# Recognition of a charged helical surface by a nanobody

A protein surface that mixes charged and nonpolar groups poses two problems at once. Its charges must find partners worth the water they give up, and its nonpolar atoms must meet side chains of complementary shape. The target here, a putative quinol monooxygenase from Phyllobacteriaceae, presents such a surface, with acidic and basic residues alongside a methionine and a proline on a largely helical site.

Target sequence: MTSTVGWFIQAEIRSGKLDALKDLISEMCARSRDNEPGTIAYEWLISADGTTGHLHERYADSDAALTHLASFGENFAERFMPLVGALNMSVYGSPSEALSRELADMEPVYFEKVDGFAR

The binder is a nanobody (VHH) of 121 residues, starting from this sequence: QVQLVESGGGLVQAGGSLRLSCAASGFTGSIYGMHWYRQAPGKEREWVAAIYVSSGSTHYADSVKGRFTISRDNAKNTVYLQMNSLKPEDTAVYYCNVEVQKGKFEFEDYWGQGTQVTVSA

The predicted pose of the binder on its target:
């Protein structure tokens, strides 16, 4: 837990893409759950009007996050990006240099941990 | 102005084959991906298949995997759906959808008017 990293993404859901996004979310969650023991949390939430998605992710360390990002890039990124519009990302913890480089295109805002716990 | 022209639909007996095509023209930007969707009477529109331009990767709904093949012709901006071993439950209006990338995180997609496929028992 001392080296954990995580992030929050807010995504605009493009008009008419909600059902396609929900289907892809199910596939993404299943793959990470089944193959990524270092992905501690992977939660998608959709606003009541279906226009905004929130994604909360936590990883055991930066290497676990990089493993997830590689899998996402290989299996899902191409299908995901056309379903959403604006993406805003907040990164939590102390990401490694390699992880920060992989996230750079998202132009994240970085936050250091002050205190907290998860069960 | 963007135009998507589907063709190749029709009536066919179960076990038969049809090939759909969709020609895209009049757009600005780069074609990112091309899709087929279908909608049976009284049902929601469902995704069928996709092909992505940069990777060449293809994806299929479970209900059509192994029977349908999506392909494209780069020179003509045309996507095809080869439908084999057709079943009555494949009866639907089939729609072409083309995703165009306008910027790094900016996409627009366009829909054809659809072509009817009817599979008789």
């Amino acid at each position: 837990m001392t080296s954990t990293v995580g992030w929050f993404i807010q995504a605009e859901i493009r008009s008419g893409k909600l059902d396609a996004l929900k289907d892809l979310i199910s596939e993404m969650c299943a793959r990470s759950r089944d193959n990524e023991p270092g992905t501690i949390a992977y939660e998608w939430l959709i606003s009541a009007d279906g226009t905004t998605g929130h994604l909360h992710e936590r990883y055991a360390d930066s290497d676990a996050a990089l493993t997830h990002l590689a899998s996402f890039g290989e299996n899902f990124a191409e299908r995901f990006m056309p379903l959403v519009g604006a993406l805003n990302m907040s990164v939590y913890g102390s990401p490694s240099e390699a992880l920060s480089r992989e996230l750079a295109d998202m132009e994240p805002v970085y936050f250091e941990k002050v205190d907290g716990f998860a069960r | 102005q963007v135009q998507l022209v589907e063709s190749g639909g029709g009536l066919v007996q179960a076990g038969g084959s049809l090939r759909l095509s969709c020609a895209a023209s009049g757009f600005t930007g780069s074609i990112y991906g091309m899709h087929w969707y279908r909608q049976a009477p009284g049902k929601e529109r469902e995704w069928v298949a996709a092909i992505y331009v940069s990777s060449g990767s293809t994806h299929y709904a479970d209900s059509v995997k192994g029977r349908f093949t999506i392909s494209r012709d780069n020179a003509k901006n045309t996507v095809y759906l080869q439908m084999n071993s057709l079943k009555p439950e494949d009866t639907a209006v089939y729609y072409c959808n083309v995703e165009v990338q306008k910027g790094k995180f900016e996409f627009e997609d366009y829909w054809g008017q659809g072509t009817q496929v009817t599979v008789s028992a």

Residues are numbered sequentially along each chain, not by an antibody scheme. All structures and effects described here are predictions from a model, and none has been tested by experiment.

The starting nanobody reaches the target through its three variable loops, CDR1, CDR2 and CDR3. Each round makes a mutation in the working design, meaning the best design so far, and is judged against it.

## 1. E99D

Predicted binding by the E99D variant trails that of the working design. In the binder's CDR3, Glu99 rests against target Pro82. Aspartate, shorter by one methylene group, keeps that contact and adds a salt bridge to target Lys17. A new ion pair might be expected to help, so these contacts do not explain the loss. Glu99 stays.

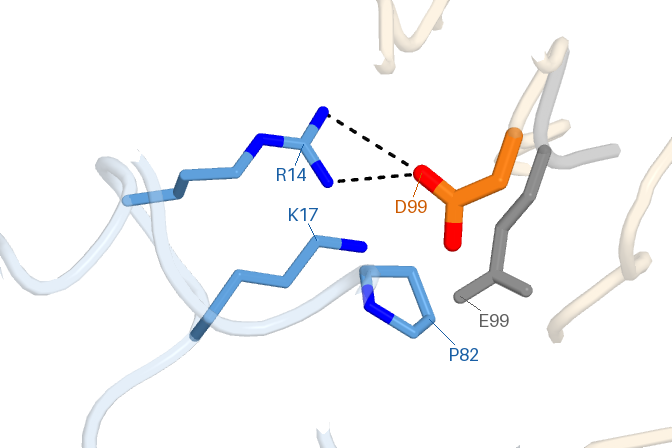
E99D, with the old side chain in gray, the new one in orange, and target Arg14, Lys17 and Pro82 in blue. In every panel, a dashed line is a polar contact in that particular model; only those that persist from model to model count as bonds in the text.

## 2. S54K

The modelled interface of the S54K variant is about as good as that of the working design. Ser54, in CDR2, has no lasting contact with the target, and lysine only grazes target Glu78. The charges are complementary, but no salt bridge forms. The mutation is not adopted.

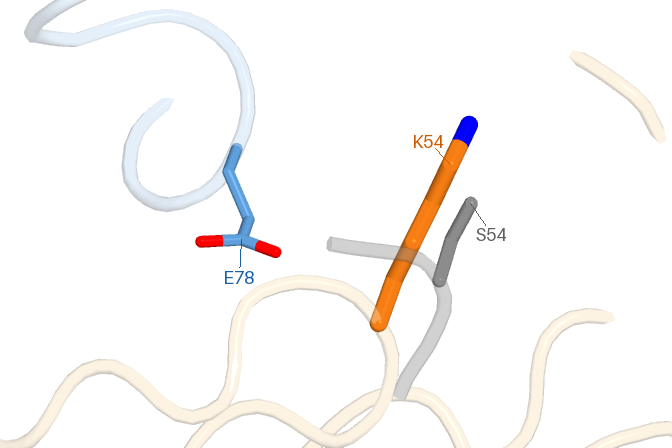
S54K beside target Glu78.

## 3. F107V

Following F107V, the nanobody is predicted to bind far more weakly. Phe107 of CDR3 lies against target Met81 and Pro82, while its backbone forms a hydrogen bond with target Arg14. With valine, the binder cannot be placed reliably on the target. A short, branched side chain probably cannot cover the nonpolar patch as the ring does, and Phe107 is retained.

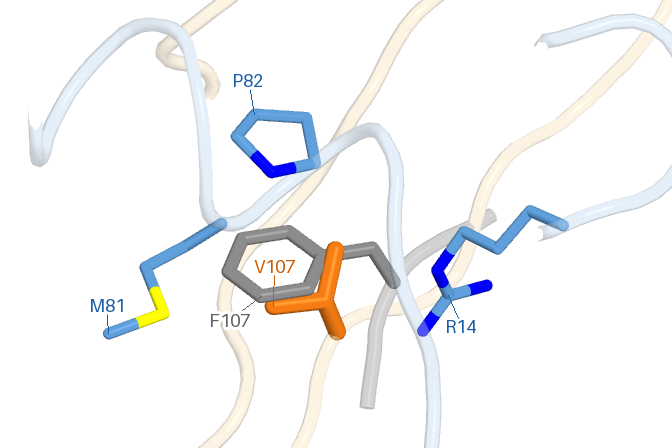
F107V with target Arg14, Met81 and Pro82.

## 4. F107S

F107S yields a binder expected to grip the target far less firmly than the working design. Small, polar serine offers little to replace the ring's contact with target Met81 and Pro82, and the bound arrangement becomes uncertain. Serine has the same backbone groups to offer target Arg14, which suggests that this hydrogen bond cannot anchor the loop unaided. The mutation is discarded.

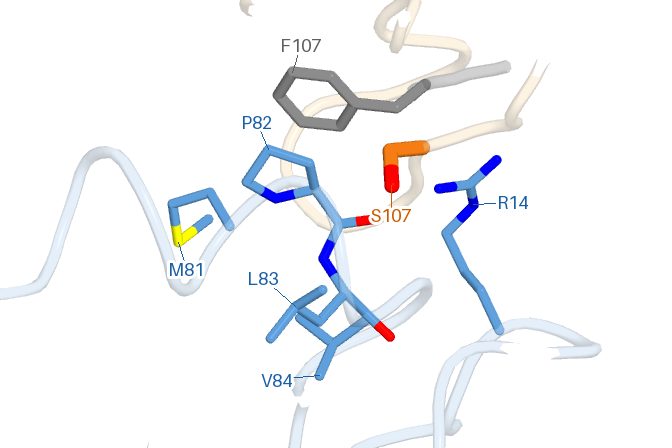
The F107S variant laid onto the earlier design's pose, with target Arg14, Met81, Pro82, Leu83 and Val84.

## 5. F107M

With F107M, the binder is expected to bind much less tightly. Methionine is nonpolar and fairly large, yet it gives no dependable model of the complex. Hydrophobicity alone therefore seems insufficient against target Met81 and Pro82, where a flexible chain may be harder to hold in place than a rigid ring. The binder keeps Phe107.

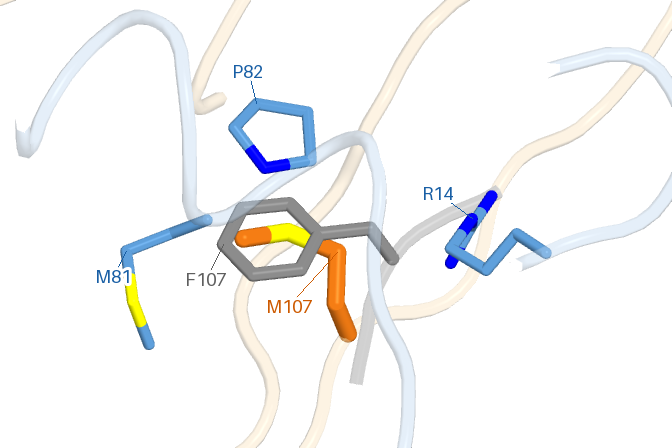
F107M near target Arg14, Met81 and Pro82.

## 6. F105Y

Against the target, the F105Y variant is predicted to perform worse than the working design. Phe105, also in CDR3, leans on target Met81. Tyrosine preserves the ring and adds a hydroxyl group, which may be costly to accommodate near a nonpolar partner. The variant's placement is too uncertain to confirm this, and it is set aside.

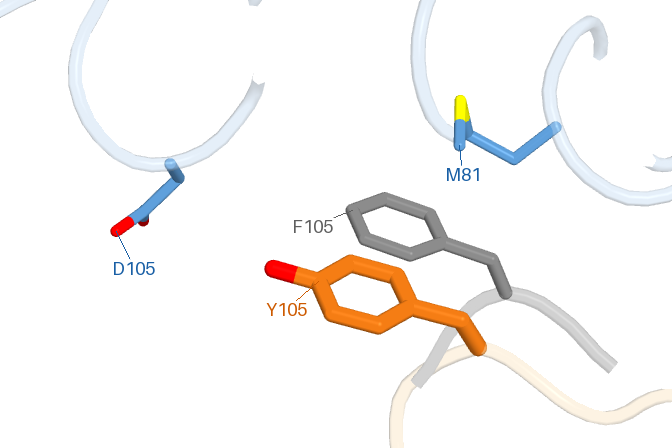
F105Y with target Met81 and Asp105.

## 7. F105G

Computed binding by the F105G variant falls far behind that of the working design. Glycine removes the side chain that met target Met81, and no well-defined complex emerges. Both the lost nonpolar surface and the greater freedom of a glycine backbone could contribute. The starting sequence remains the working design.

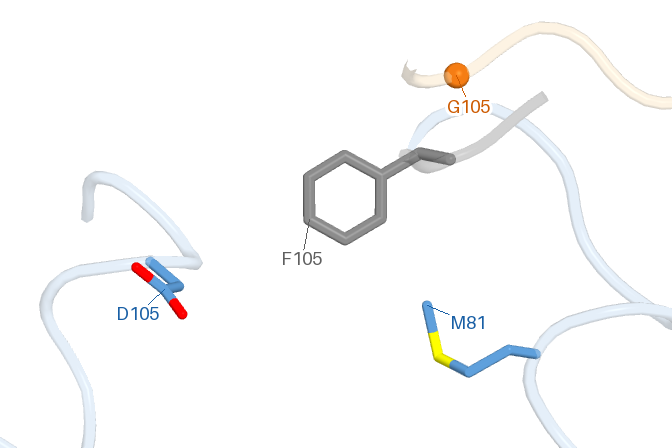
The F105G variant laid onto the earlier design's pose, with target Met81 and Asp105.

## 8. G29E

The predicted interface of the G29E variant is better than that of the working design. Position 29 lies in CDR1, and neither glycine nor glutamate makes a persistent contact with the target, so the contacts leave the gain unexplained. An indirect effect on loop shape or overall charge is possible. G29E is carried forward.

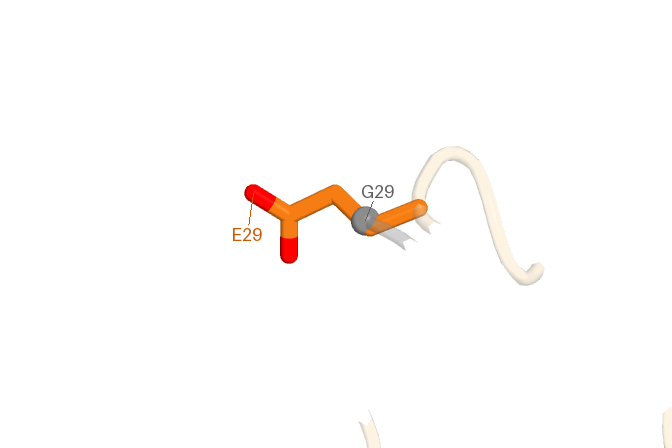
G29E, with no target residue close enough to be drawn.

## 9. F107L

Following F107L, the nanobody is predicted to bind more weakly. Leucine preserves both the backbone hydrogen bond to target Arg14 and the contacts with target Met81 and Pro82. The penalty is smaller than for valine, serine or methionine, although those were tried without G29E. Leucine plausibly supplies enough compact bulk to seat the loop but fits less well than a flat ring. Phe107 stays in the binder.

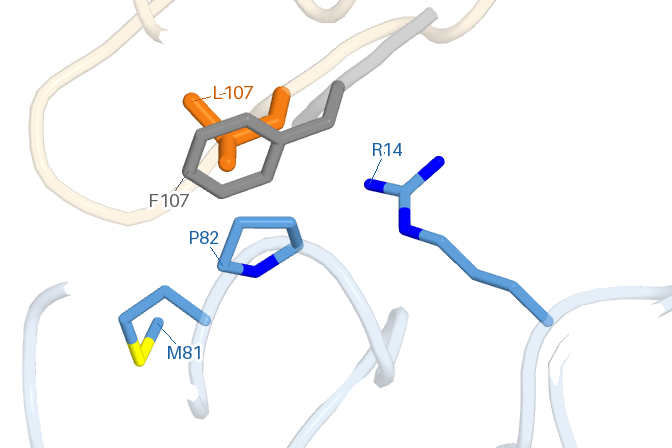
F107L with target Arg14, Met81 and Pro82.

## 10. E99D

E99D, now made in the presence of G29E, yields a binder predicted to grip the target more firmly than the working design. In this background binder Glu99 already pairs with target Lys17 and touches target Pro82, and aspartate does the same.

The differences lie elsewhere. Framework Trp47 gains a backbone hydrogen bond to target Asp19 and a contact with target Asp23, and binder Asn97 gains a hydrogen bond to target Lys17. In exchange, packing is lost between binder Lys104 and target Asp105, and between binder Phe105 and target Met106.

The shorter acid may draw the body of the nanobody toward the target helix bearing Lys17. The contrast with round 1 shows that a mutation's predicted effect can depend on the surrounding sequence. The working design becomes G29E/E99D.

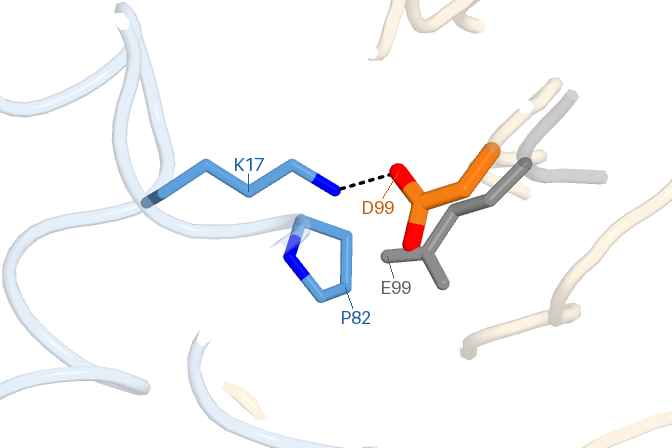
E99D beside target Lys17 and Pro82.

## 11. F105V

With F105V, the binder is expected to bind much less tightly. Its Phe105 now lies against both Met81 and Asp105 of the target, whereas valine reaches only the methionine. Together with the tyrosine and glycine results, this suggests a need for a side chain that is both large and wholly nonpolar. The mutation is dropped.

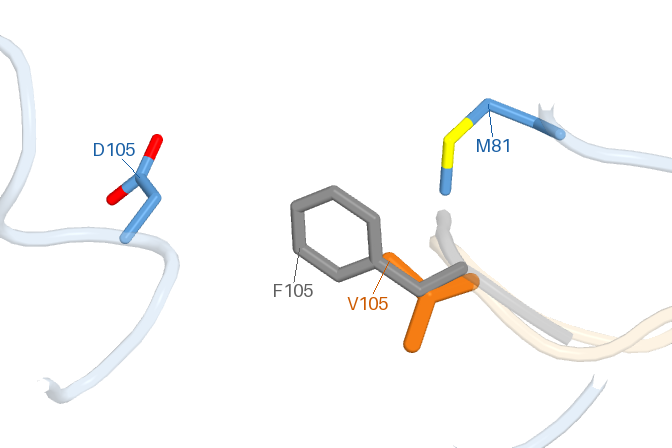
F105V near target Met81 and Asp105.

## 12. Y52K

The Y52K variant is predicted to perform far worse than the working design. Tyr52 of CDR2 nestles against target Glu78 and Arg79, and with lysine the binding geometry is no longer clear. A broad, neutral ring can lie along the carbon chains of both residues, whereas a cation attracted to the glutamate may be repelled by the arginine. The tyrosine is kept.

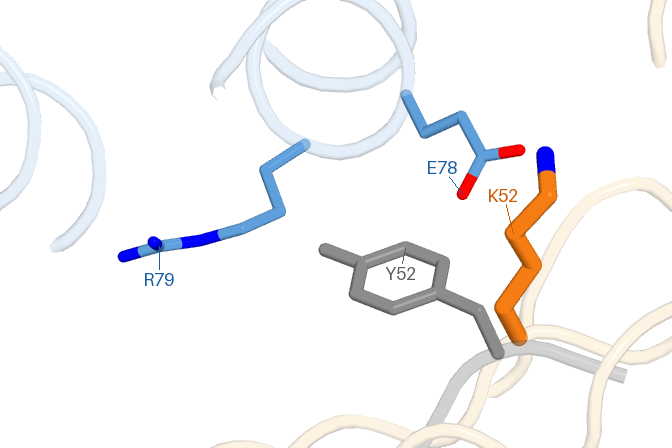
Y52K with target Glu78 and Arg79.

## 13. S55I

Modelled binding by the S55I variant falls short of that of the working design. Ser55 of CDR2 forms a hydrogen bond with target Glu78, as does binder Ser57. Isoleucine has no hydroxyl group and merely brushes the glutamate. The likely cost is that a charged group loses a polar partner and gains little in return, so the serine remains.

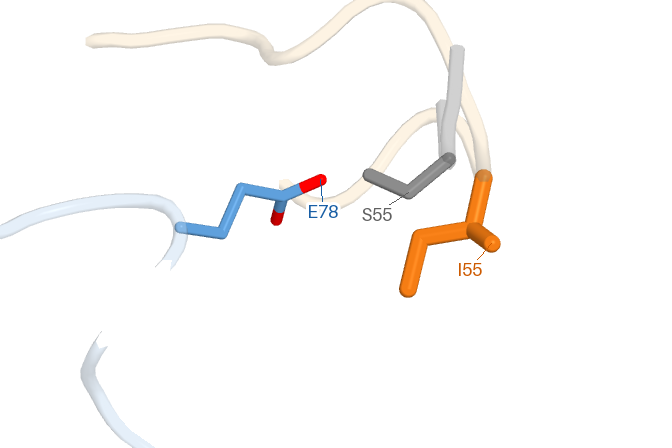
S55I beside target Glu78.

## 14. H59Q

The computed interface of the H59Q variant is worse than that of the working design. His59 of CDR2 rests against target Arg79, and so does glutamine. Elsewhere, binder Trp47 loses its contact with target Asp23, while binder Tyr37, Lys104 and Phe105 gain contacts with target Lys17, Asp105 and Met106, respectively. Histidine's ring may suit the arginine better, but these mixed changes give no clear cause. The mutation is not kept.

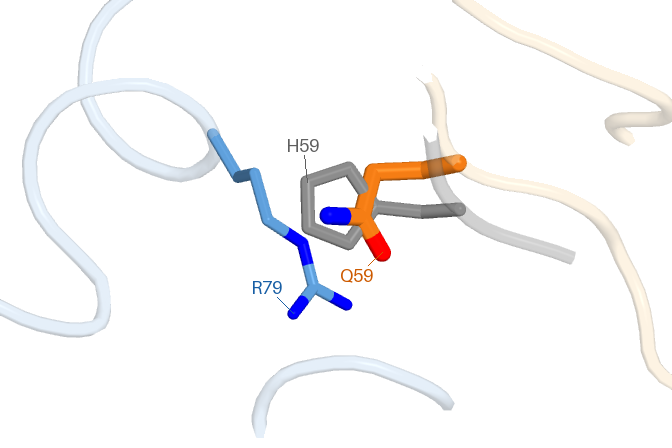
H59Q beside target Arg79.

## 15. S54K

Following S54K, this time on the G29E/E99D background, the nanobody is predicted to bind more strongly. Neither serine nor lysine holds a stable contact with the target from this CDR2 position. Longer-range attraction to target Glu78 is conceivable, but the contacts explain neither the gain nor the difference from round 2. The working design becomes G29E/S54K/E99D.

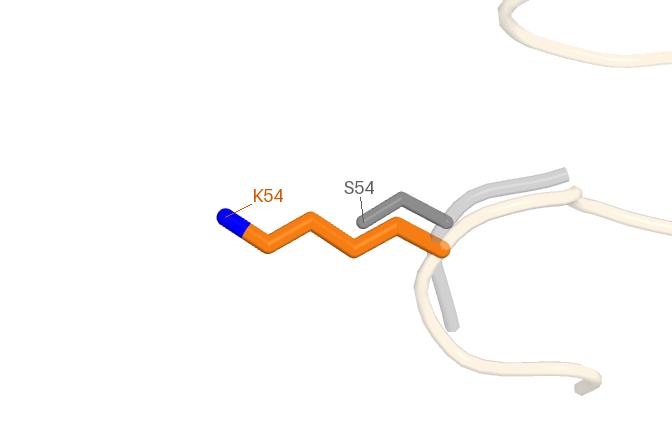
S54K, with no target residue near enough to be shown.

## 16. D99E

D99E, which restores the original CDR3 residue, yields a binder expected to grip the target far less firmly. Glutamate retains the salt bridge to target Lys17 and the contact with target Pro82. However, the interactions gained in round 10 disappear: binder Trp47 parts from target Asp19 and Asp23, and binder Asn97 loses its hydrogen bond to target Lys17. This supports the inference that, in this background, the length of the acid governs how other binder residues settle. Asp99 is retained.

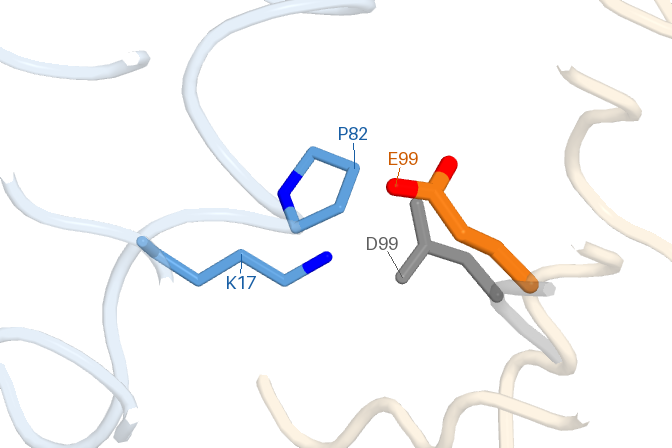
D99E with target Lys17 and Pro82.

## 17. D109E

With D109E, the binder is expected to bind much less tightly. Asp109 of CDR3 forms salt bridges with both Arg14 and Lys17 of the target and also lies against the lysine. Glutamate keeps only the ion pair with Lys17. In addition, binder Trp47 loses its backbone hydrogen bond to target Asp19 and its contacts with target Ala20 and Asp23. The extra methylene group probably displaces the carboxylate and holds the framework away from the helix. The working design is unchanged.

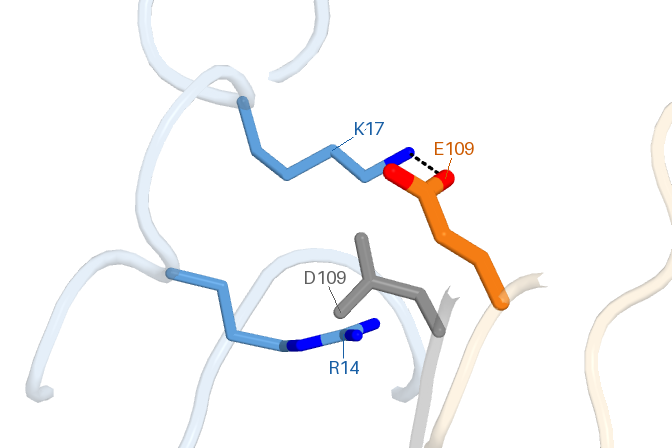
D109E with target Arg14 and Lys17.

## The resulting design

The best design overall is G29E/S54K/E99D. It is predicted to bind far better than the starting nanobody, and its interface is modelled with confidence.

Final sequence: QVQLVESGGGLVQAGGSLRLSCAASGFTESIYGMHWYRQAPGKEREWVAAIYVKSGSTHYADSVKGRFTISRDNAKNTVYLQMNSLKPEDTAVYYCNVDVQKGKFEFEDYWGQGTQVTVSA

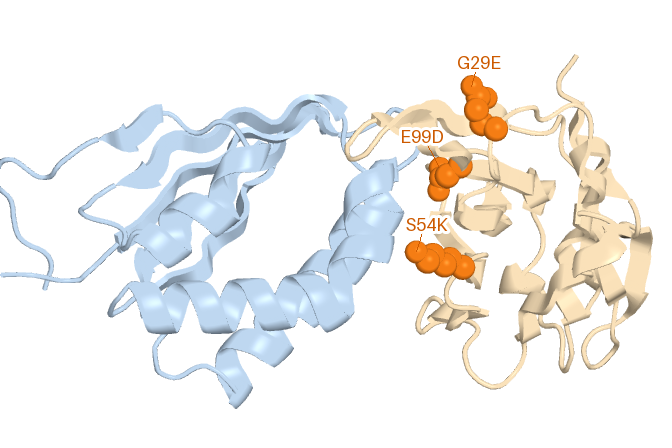
The whole final complex, with the target in pale blue, the binder in pale orange, and the side chains that differ from the start as orange spheres.

## What this target wants from a binder

The predictions favor phenylalanine at binder positions 105 and 107, the first against target Met81 and Asp105, the second over target Met81 and Pro82. Every replacement tried is unfavorable, including ones as conservative as tyrosine at 105 and leucine at 107.

Opposite the target's basic residues, they favor short acids: binder Asp109 for target Arg14 and Lys17 and, once G29E is present, binder Asp99 for target Lys17. Glutamate is best avoided at both positions in this setting, since it keeps the charge but costs framework Trp47 contacts with the target.

Around target Glu78 and Arg79, the preferred binder residues are the ring-bearing Tyr52 and His59 and the hydrogen-bonding Ser55, in preference to lysine, glutamine and isoleucine, respectively. Binder Tyr32 and Ser57 also engage target Glu78, but were not varied.

Outside the direct contacts, the models favor binder Glu29 and, in the G29E/E99D background, Lys54, for reasons the structures leave open. Within the interface, they favor side chains that match the target in length and shape as well as in charge or hydrophobicity.